Student: A tryptophan sits in a loop of our target, a hydrogenase maturation protease from Actinomycetota. How does the starting nanobody meet it?

Target: MTGEVLVGGIGLPWLRDLDFGTKFIERVENLPWPEGVLLEDLSYAAHRVLHRLQEIVPSKVVLVGAMPRDVDPPGTVRRYRLDLTPPPPEEVHDRLSESVGGIIDLDHTLAVVRYWQALPVDTTVIEVEPEDRAFGLGFSDPVEQAVEEVLRLVREEVGVTGVPG

Starting nanobody: EVQLQESGGGLVQAGGSLRLSCAASGSISSDDFLGWYRQAPGKQREVVAVIYGGGNTAYVDSVKGRFTISRDNAKNTVYLQMNSLKPEDTAVYYCNVKRMLRPSRDEWGKGTLVTVSS

This is the structural model for those sequences.
């Protein structure tokens, strides 16, 4: 309705590379963005992310975070169009319970918001493969080096083409 | 809007103990994450101890077994019990509340100085 595009970062604080989504938003939110693009740190319990999406009703969502898949080298950036098929209810119950208990990542958040069908068809996920998941601050070198590529992909998704609008 | 006020810092001999308190002016949800950070002169601020939503705690290795973070939800207060203090623990200690409601945001205290003399 408003045509807003939401760029959301999802991370878990104090776990180094796993906090990528949080720190990415913090790093880039003050850069110039096209009108109608909202950048938000969504690093909170999944049911509250659901409520935020229901308030904004965005026409497009781009979600950013680190998520270990353990099949790619650390720092690998993966971009994909999200499959909106709702997960089974058992998975949603477990993911929501874990999220309320403090586990915050892409998989937990997406399970909840997919089940309640709160995402627009135009939803893209940009993941980074983490290296260091220890308690502490700051990224590993491979994840730090991925920041520029993630920013480039986010700009591409929201229509930053180098042509002033 | 939540304001944080640390107290309990001071000068202490090595091997001694201090208890830091951080009182919040407003309600803190059980979902909010709580932390203590410290910054020694000439060094970057480091996270020392945290409580996640749900109550799990974590500590930087250099303080494990010596420091204990806790919270009192009725008083909107978080504590850091610091035992067996070392000169390396000398720093300004900051309380942090990461509000896990939307929008998410960090609230910081003004800091309290802990000096550990040898």
């Amino acid at each position: 309705m408003t045509g807003e595009v939401l760029v959301g970062g999802i991370g878990l604080p104090w776990l180094r590379d796993l906090d990528f989504g949080t720190k990415f938003i913090e790093r880039v939110e003050n850069l110039p963005w096209p009108e109608g693009v909202l950048l938000e740190d969504l690093s909170y319990a999944a049911h509250r992310v659901l409520h935020r999406l229901q308030e904004i009703v965005p026409s497009k969502v781009v979600l950013v975070g680190a998520m270990p898949r353990d099949v790619d080298p650390p720092g690998t950036v993966r971009r994909y169009r999200l499959d909106l098929t709702p997960p089974p209810p058992e998975e949603v119950h477990d993911r929501l319970s874990e999220s309320v208990g403090g586990i915050i990542d892409l998989d937990h958040t997406l399970a909840v918001v997919r089940y309640w069908q709160a995402l627009p068809v135009d939803t893209t996920v940009i993941e980074v493969e983490p290296e260091d998941r220890a308690f502490g601050l700051g990224f590993s070198d491979p994840v730090e080096q991925a920041v520029e590529e993630v920013l480039r992909l986010v700009r591409e998704e929201v229509g930053v083409t180098g042509v002033p609008g | 809007e939540v304001q944080l006020q640390e107290s309990g810092g001071g000068l202490v001999q090595a091997g001694g103990s201090l208890r830091l308190s951080c009182a919040a002016s407003g309600s803190i949800s059980s979902d909010d994450f709580l932390g203590w950070y410290r910054q020694a002169p000439g060094k970057q601020r480091e996270v020392v101890a945290v409580i996640y939503g749900g109550g799990n705690t974590a500590y930087v290795d250099s303080v494990k077994g010596r420091f204990t973070i806790s919270r009192d939800n009725a008083k909107n207060t978080v504590y850091l019990q610091m035992n067996s203090l070392k000169p390396e623990d000398t720093a300004v200690y900051y309380c942090n509340v990461k509000r896990m409601l939307r929008p998410s945001r960090d609230e910081w205290g003004k800091g309290t100085l802990v000096t550990v003399s040898s």

Tutor: That is target W14. Binder F33, V47, V50 and Y52 surround it, and binder Y37 hydrogen-bonds to it. All structures and outcomes here are computed, not measured.

Student: What is your verdict on G54L in the binder's CDR2: a help, a hindrance, or neither?

Tutor: A predicted hindrance. Glycine grazes target G101, and leucine rests against it, so added contact alone seems insufficient. A greasy side chain may suit that polar backbone poorly.

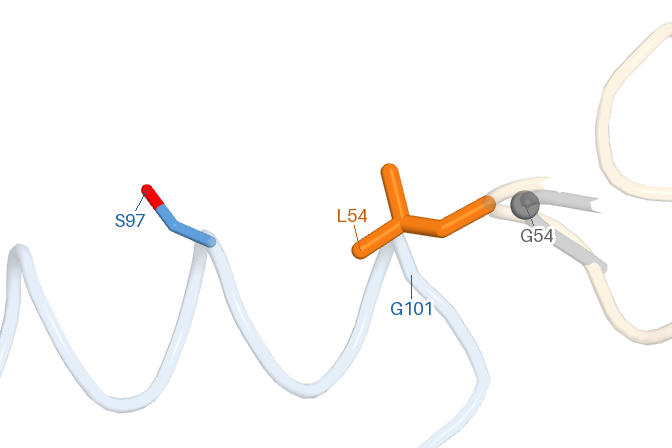
G54L beside target S97 and G101, with the old residue gray, the new orange and the target blue. Each close-up shows one of several predicted models, with close polar atoms joined by dashes; the description keeps to bonds found in a majority of the models.

Student: Tell me if V50L compromises binding.

Tutor: Yes, severely, in the prediction. This CDR2 valine nestles against target W14 and F135, while the mutant cannot be placed reliably. The space may be too tight for leucine.

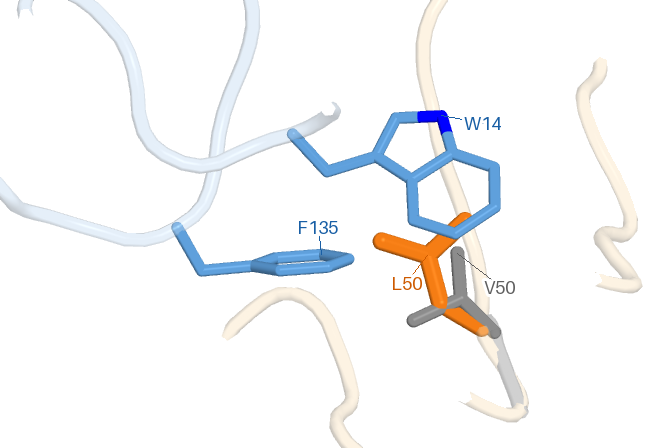
V50L laid onto the earlier design's pose, with target W14 and F135.

Student: In which direction do V50M, Y52K, L101Y and S104M together push binding?

Tutor: Steeply downward, as modelled, leaving the pose uncertain. Besides replacing V50, they remove binder Y52, which touches target L12 and W14 and hydrogen-bonds to P13's backbone. Lysine probably replaces that ring poorly, but no substitution is isolated.

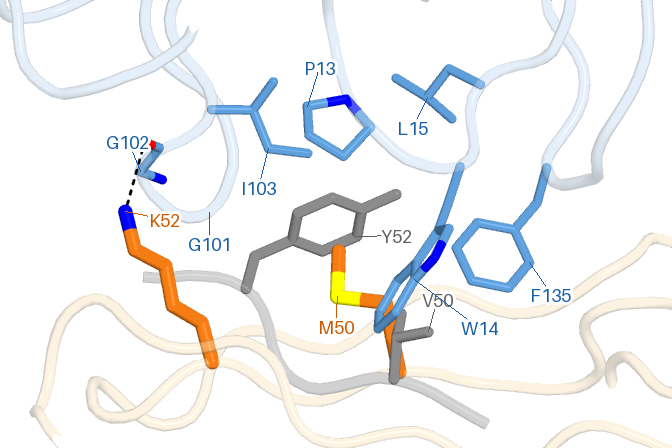
Y52K and V50M near target P13, W14 and F135.

Student: If you tried P103S in CDR3, what would you anticipate?

Tutor: A predicted improvement, making this the current lead. Neither residue touches the target steadily, and binder D31 loses its salt bridge to target R48, so the contacts don't explain the gain. Perhaps removing proline relaxes the loop.

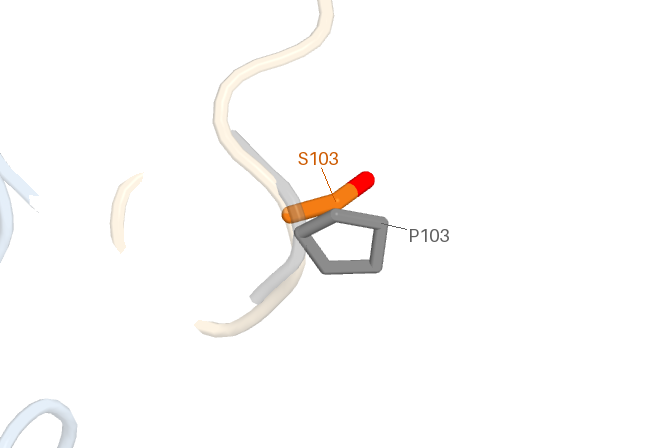
P103S, with no target residue close enough to draw.

Student: Is K98I a help, a hindrance, or neither?

Tutor: A large predicted hindrance. This CDR3 lysine lies against target P13 and W14, near the like-charged K23. Isoleucine removes the charge, yet no dependable pose emerges. Lysine's long, unbranched chain may matter more than the repulsion.

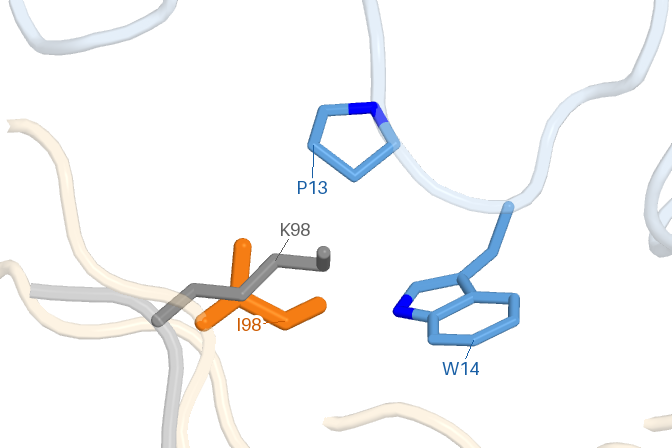
K98I with target P13 and W14.

Student: Does D31E compromise binding?

Tutor: No, predicted binding is about the same, and the current lead stays. The CDR1 aspartate now has no steady partner, and the longer glutamate only brushes target H47.

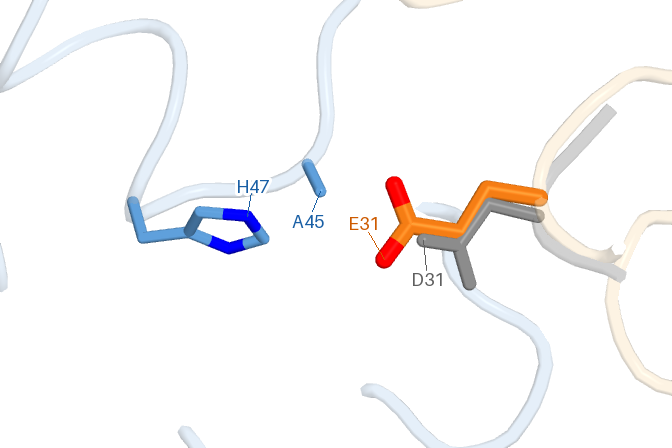
D31E with target A45 and H47.

Student: Which way do Y52K, G54D, Y59F and S104G push binding?

Tutor: Far downward, by prediction, with no trustworthy placement. In the current lead, binder Y52 presses on target W14 and I103, and binder G54 shares a backbone hydrogen bond with target G101. The other positions make only faint contact, so Y52K and G54D are likelier causes, though unproven.

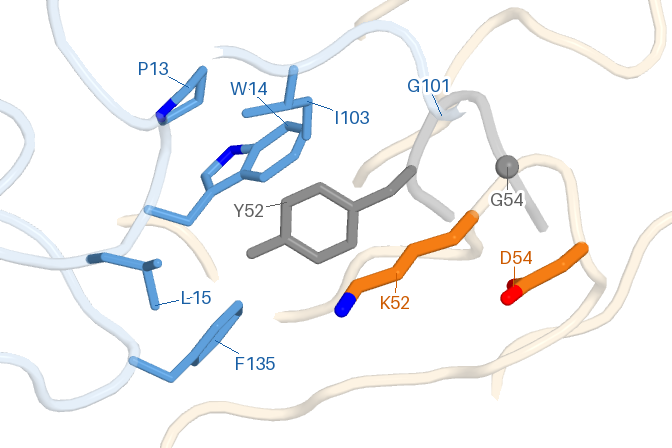
Y52K and G54D near target W14, G101 and I103.

Student: What would you anticipate from G53S?

Tutor: A decline in predicted binding. This CDR2 position trades a light touch on target G101 for one on G102. Contacts appear elsewhere, including binder D31's salt bridge to target R48, so they don't explain the decline.

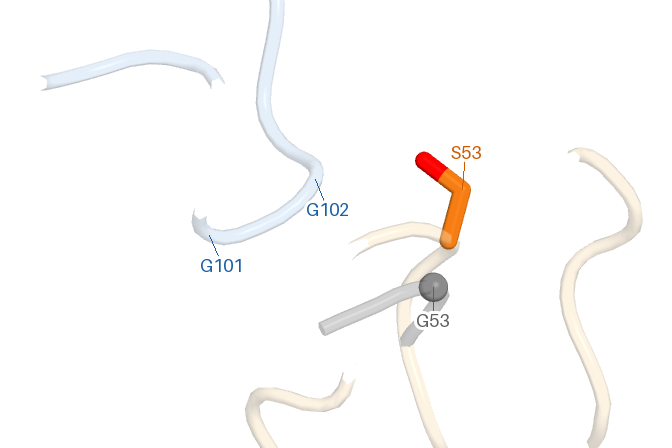
G53S with target G101 and G102.

Student: Your verdict on F33V, V50M, Y52M and Y59V together?

Tutor: A major predicted hindrance, with the pose unresolved. Binder F33, V50 and Y52 all flank target W14. Changing them together plausibly dismantles its hydrophobic surroundings, though the blame cannot be divided.

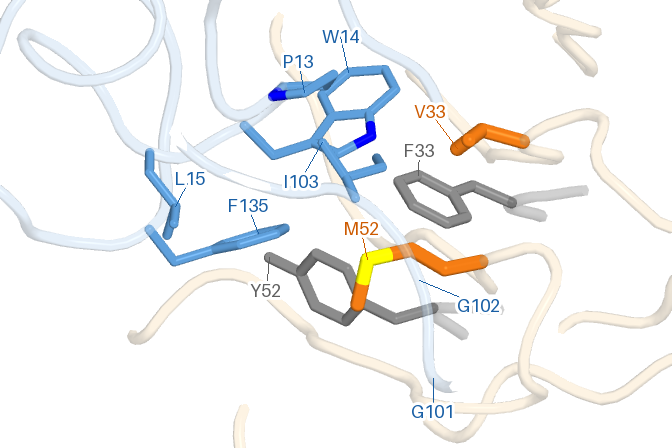
Y52M and F33V near target P13, W14 and I103.

Student: Tell me if F33W, G54K, N96Y and S104P compromise binding.

Tutor: Yes, predicted binding falls sharply. Binder W33 keeps target P13 and W14 but loses I103, and binder K54 lacks the backbone bond to target G101. Binder K98 leaves target W14 and forms a salt bridge with D41. New packing, of binder Y96 on target W14 and binder P104 on target Y44, apparently cannot compensate.

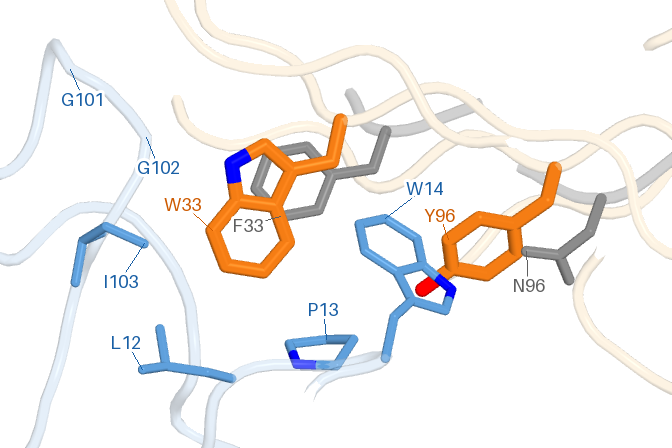
F33W and N96Y near target P13, W14 and I103.

Student: In which direction does F33G alone push binding?

Tutor: Downward, as computed. The CDR1 phenyl ring covers target P13, W14 and I103, whereas glycine scarcely reaches W14, presumably leaving a gap.

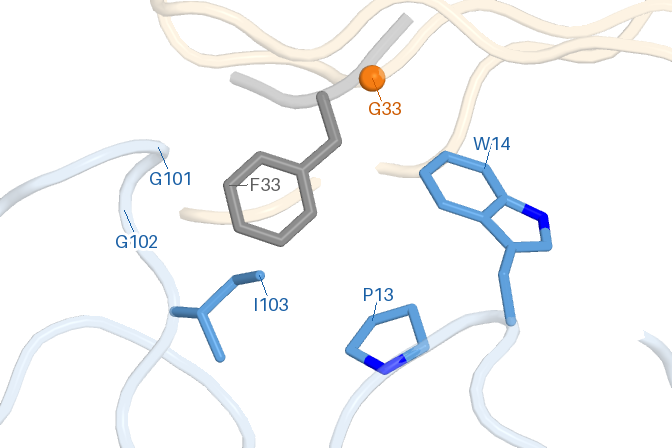
F33G with target P13, W14 and I103.

Student: And if you tried F33I?

Tutor: A large predicted decline, with no credible pose. Being hydrophobic seems insufficient here: a flat ring probably fits against target P13 and W14 better than a branched chain does.

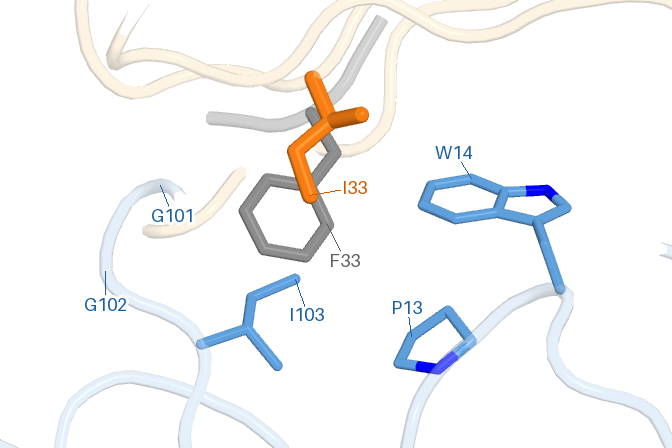
F33I with target P13, W14 and I103.

Student: Would G53D help, hinder, or do neither?

Tutor: It is expected to hinder greatly. Glycine skims target G101, while the mutant's placement is uncertain. Since serine also fares worse, this position may need glycine's small size or backbone freedom.

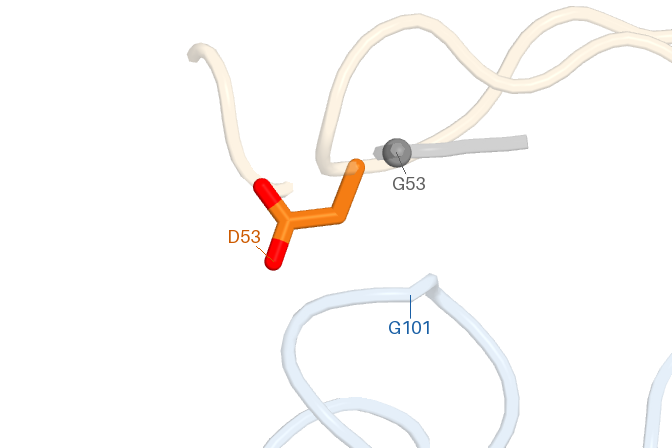
G53D with target G101.

Student: Do L34V, G54N, M100Q and L101N compromise binding?

Tutor: They don't; they strengthen it in the prediction, and all join the current lead. Binder N54 keeps the backbone bond to target G101 and adds packing there. In CDR3, M100 leans on target Y44, whereas Q100 makes a backbone hydrogen bond with target A45. Binder N101 meets target R48 more closely than leucine does, while binder position 34 still only grazes target W14. Polar residues may suit these loop edges, but none earns individual credit.

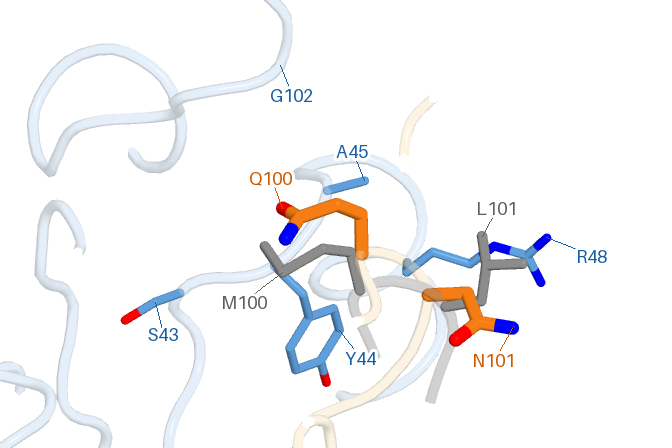
M100Q and L101N near target Y44, A45 and R48.

Student: Which way does K98G push binding?

Tutor: Far downward, as modelled, with no settled pose. Glycine has no side chain to lay against target P13 and W14. As with isoleucine, losing lysine's reach may be the trouble.

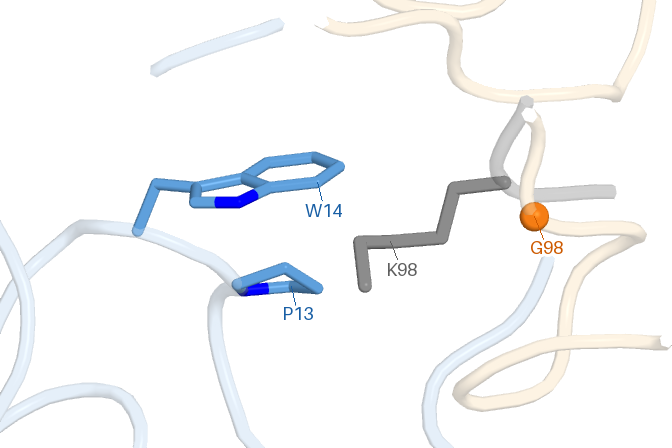
K98G with target P13 and W14.

Student: What would you anticipate from R105K?

Tutor: A predicted improvement, which the current lead adopts. The CDR3 arginine has no lasting target contact, but lysine forms a salt bridge with target E29. Both are positive, so geometry probably makes the difference. The gain comes despite binder K98 again approaching target K23.

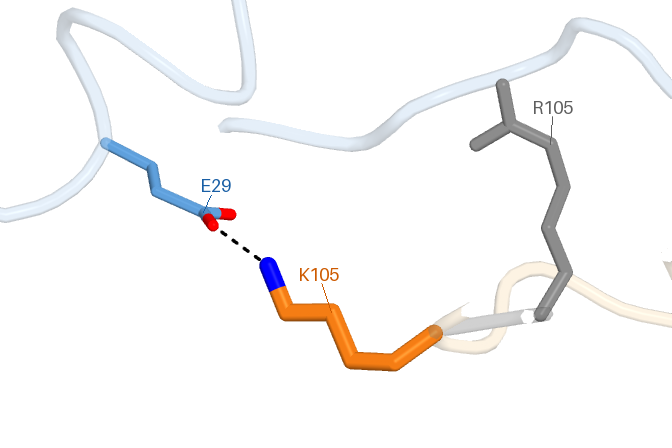
R105K with target E29, the old binder laid onto the new pose.

Student: Your verdict on F33Y, N54S, Y59F and R102H?

Tutor: A predicted hindrance. Binder Y33 keeps target P13 and W14 but loses G102. Binder S54 loses the backbone bond to target G101 and the packing on G101 and I103. Binder H102 gains packing on target Y44 and R52, but neighboring binder S103 lets go of target D41 and Y44. The losses may outweigh the gains, though no single cause is isolated.

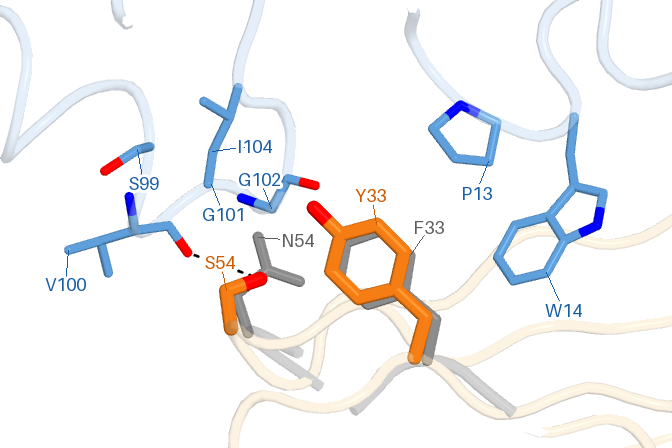
F33Y and N54S near target P13, W14, G101 and G102.

Student: Which design is best overall?

Tutor: The one carrying L34V, G54N, M100Q, L101N, P103S and R105K. It is predicted to bind far better than the start, with a confidently modelled interface.

Final nanobody: EVQLQESGGGLVQAGGSLRLSCAASGSISSDDFVGWYRQAPGKQREVVAVIYGNGNTAYVDSVKGRFTISRDNAKNTVYLQMNSLKPEDTAVYYCNVKRQNRSSKDEWGKGTLVTVSS

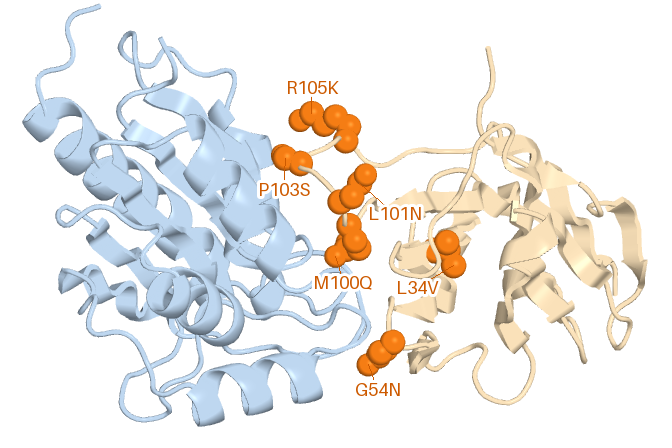
The final complex, target pale blue and binder pale orange, with side chains that differ from the start as orange spheres.

Student: So what does this target want from a binder?

Tutor: The predictions favor a closely fitted hydrophobic cradle around target P13, W14, F135 and L137. In the binder, that means phenylalanine at 33, compact valine at 50 and long lysine at 98, each supported by single substitutions. Binder Y52 adds a ring and a hydrogen bond, though it is only changed in combinations. Binder Y37, V47, A58 and V60 complete the patch but are untested.

Around that core, they favor binder G53 and N54 bonding backbone to backbone with target G101, polar Q100 and S103 in CDR3 bonding to the backbone of target A45 and D41, and binder K105 pairing with target E29.

They disfavor resizing the residues around target W14, adding a side chain at binder 53, putting leucine at binder 54, and sacrificing binder K98 merely to remove a nearby like charge.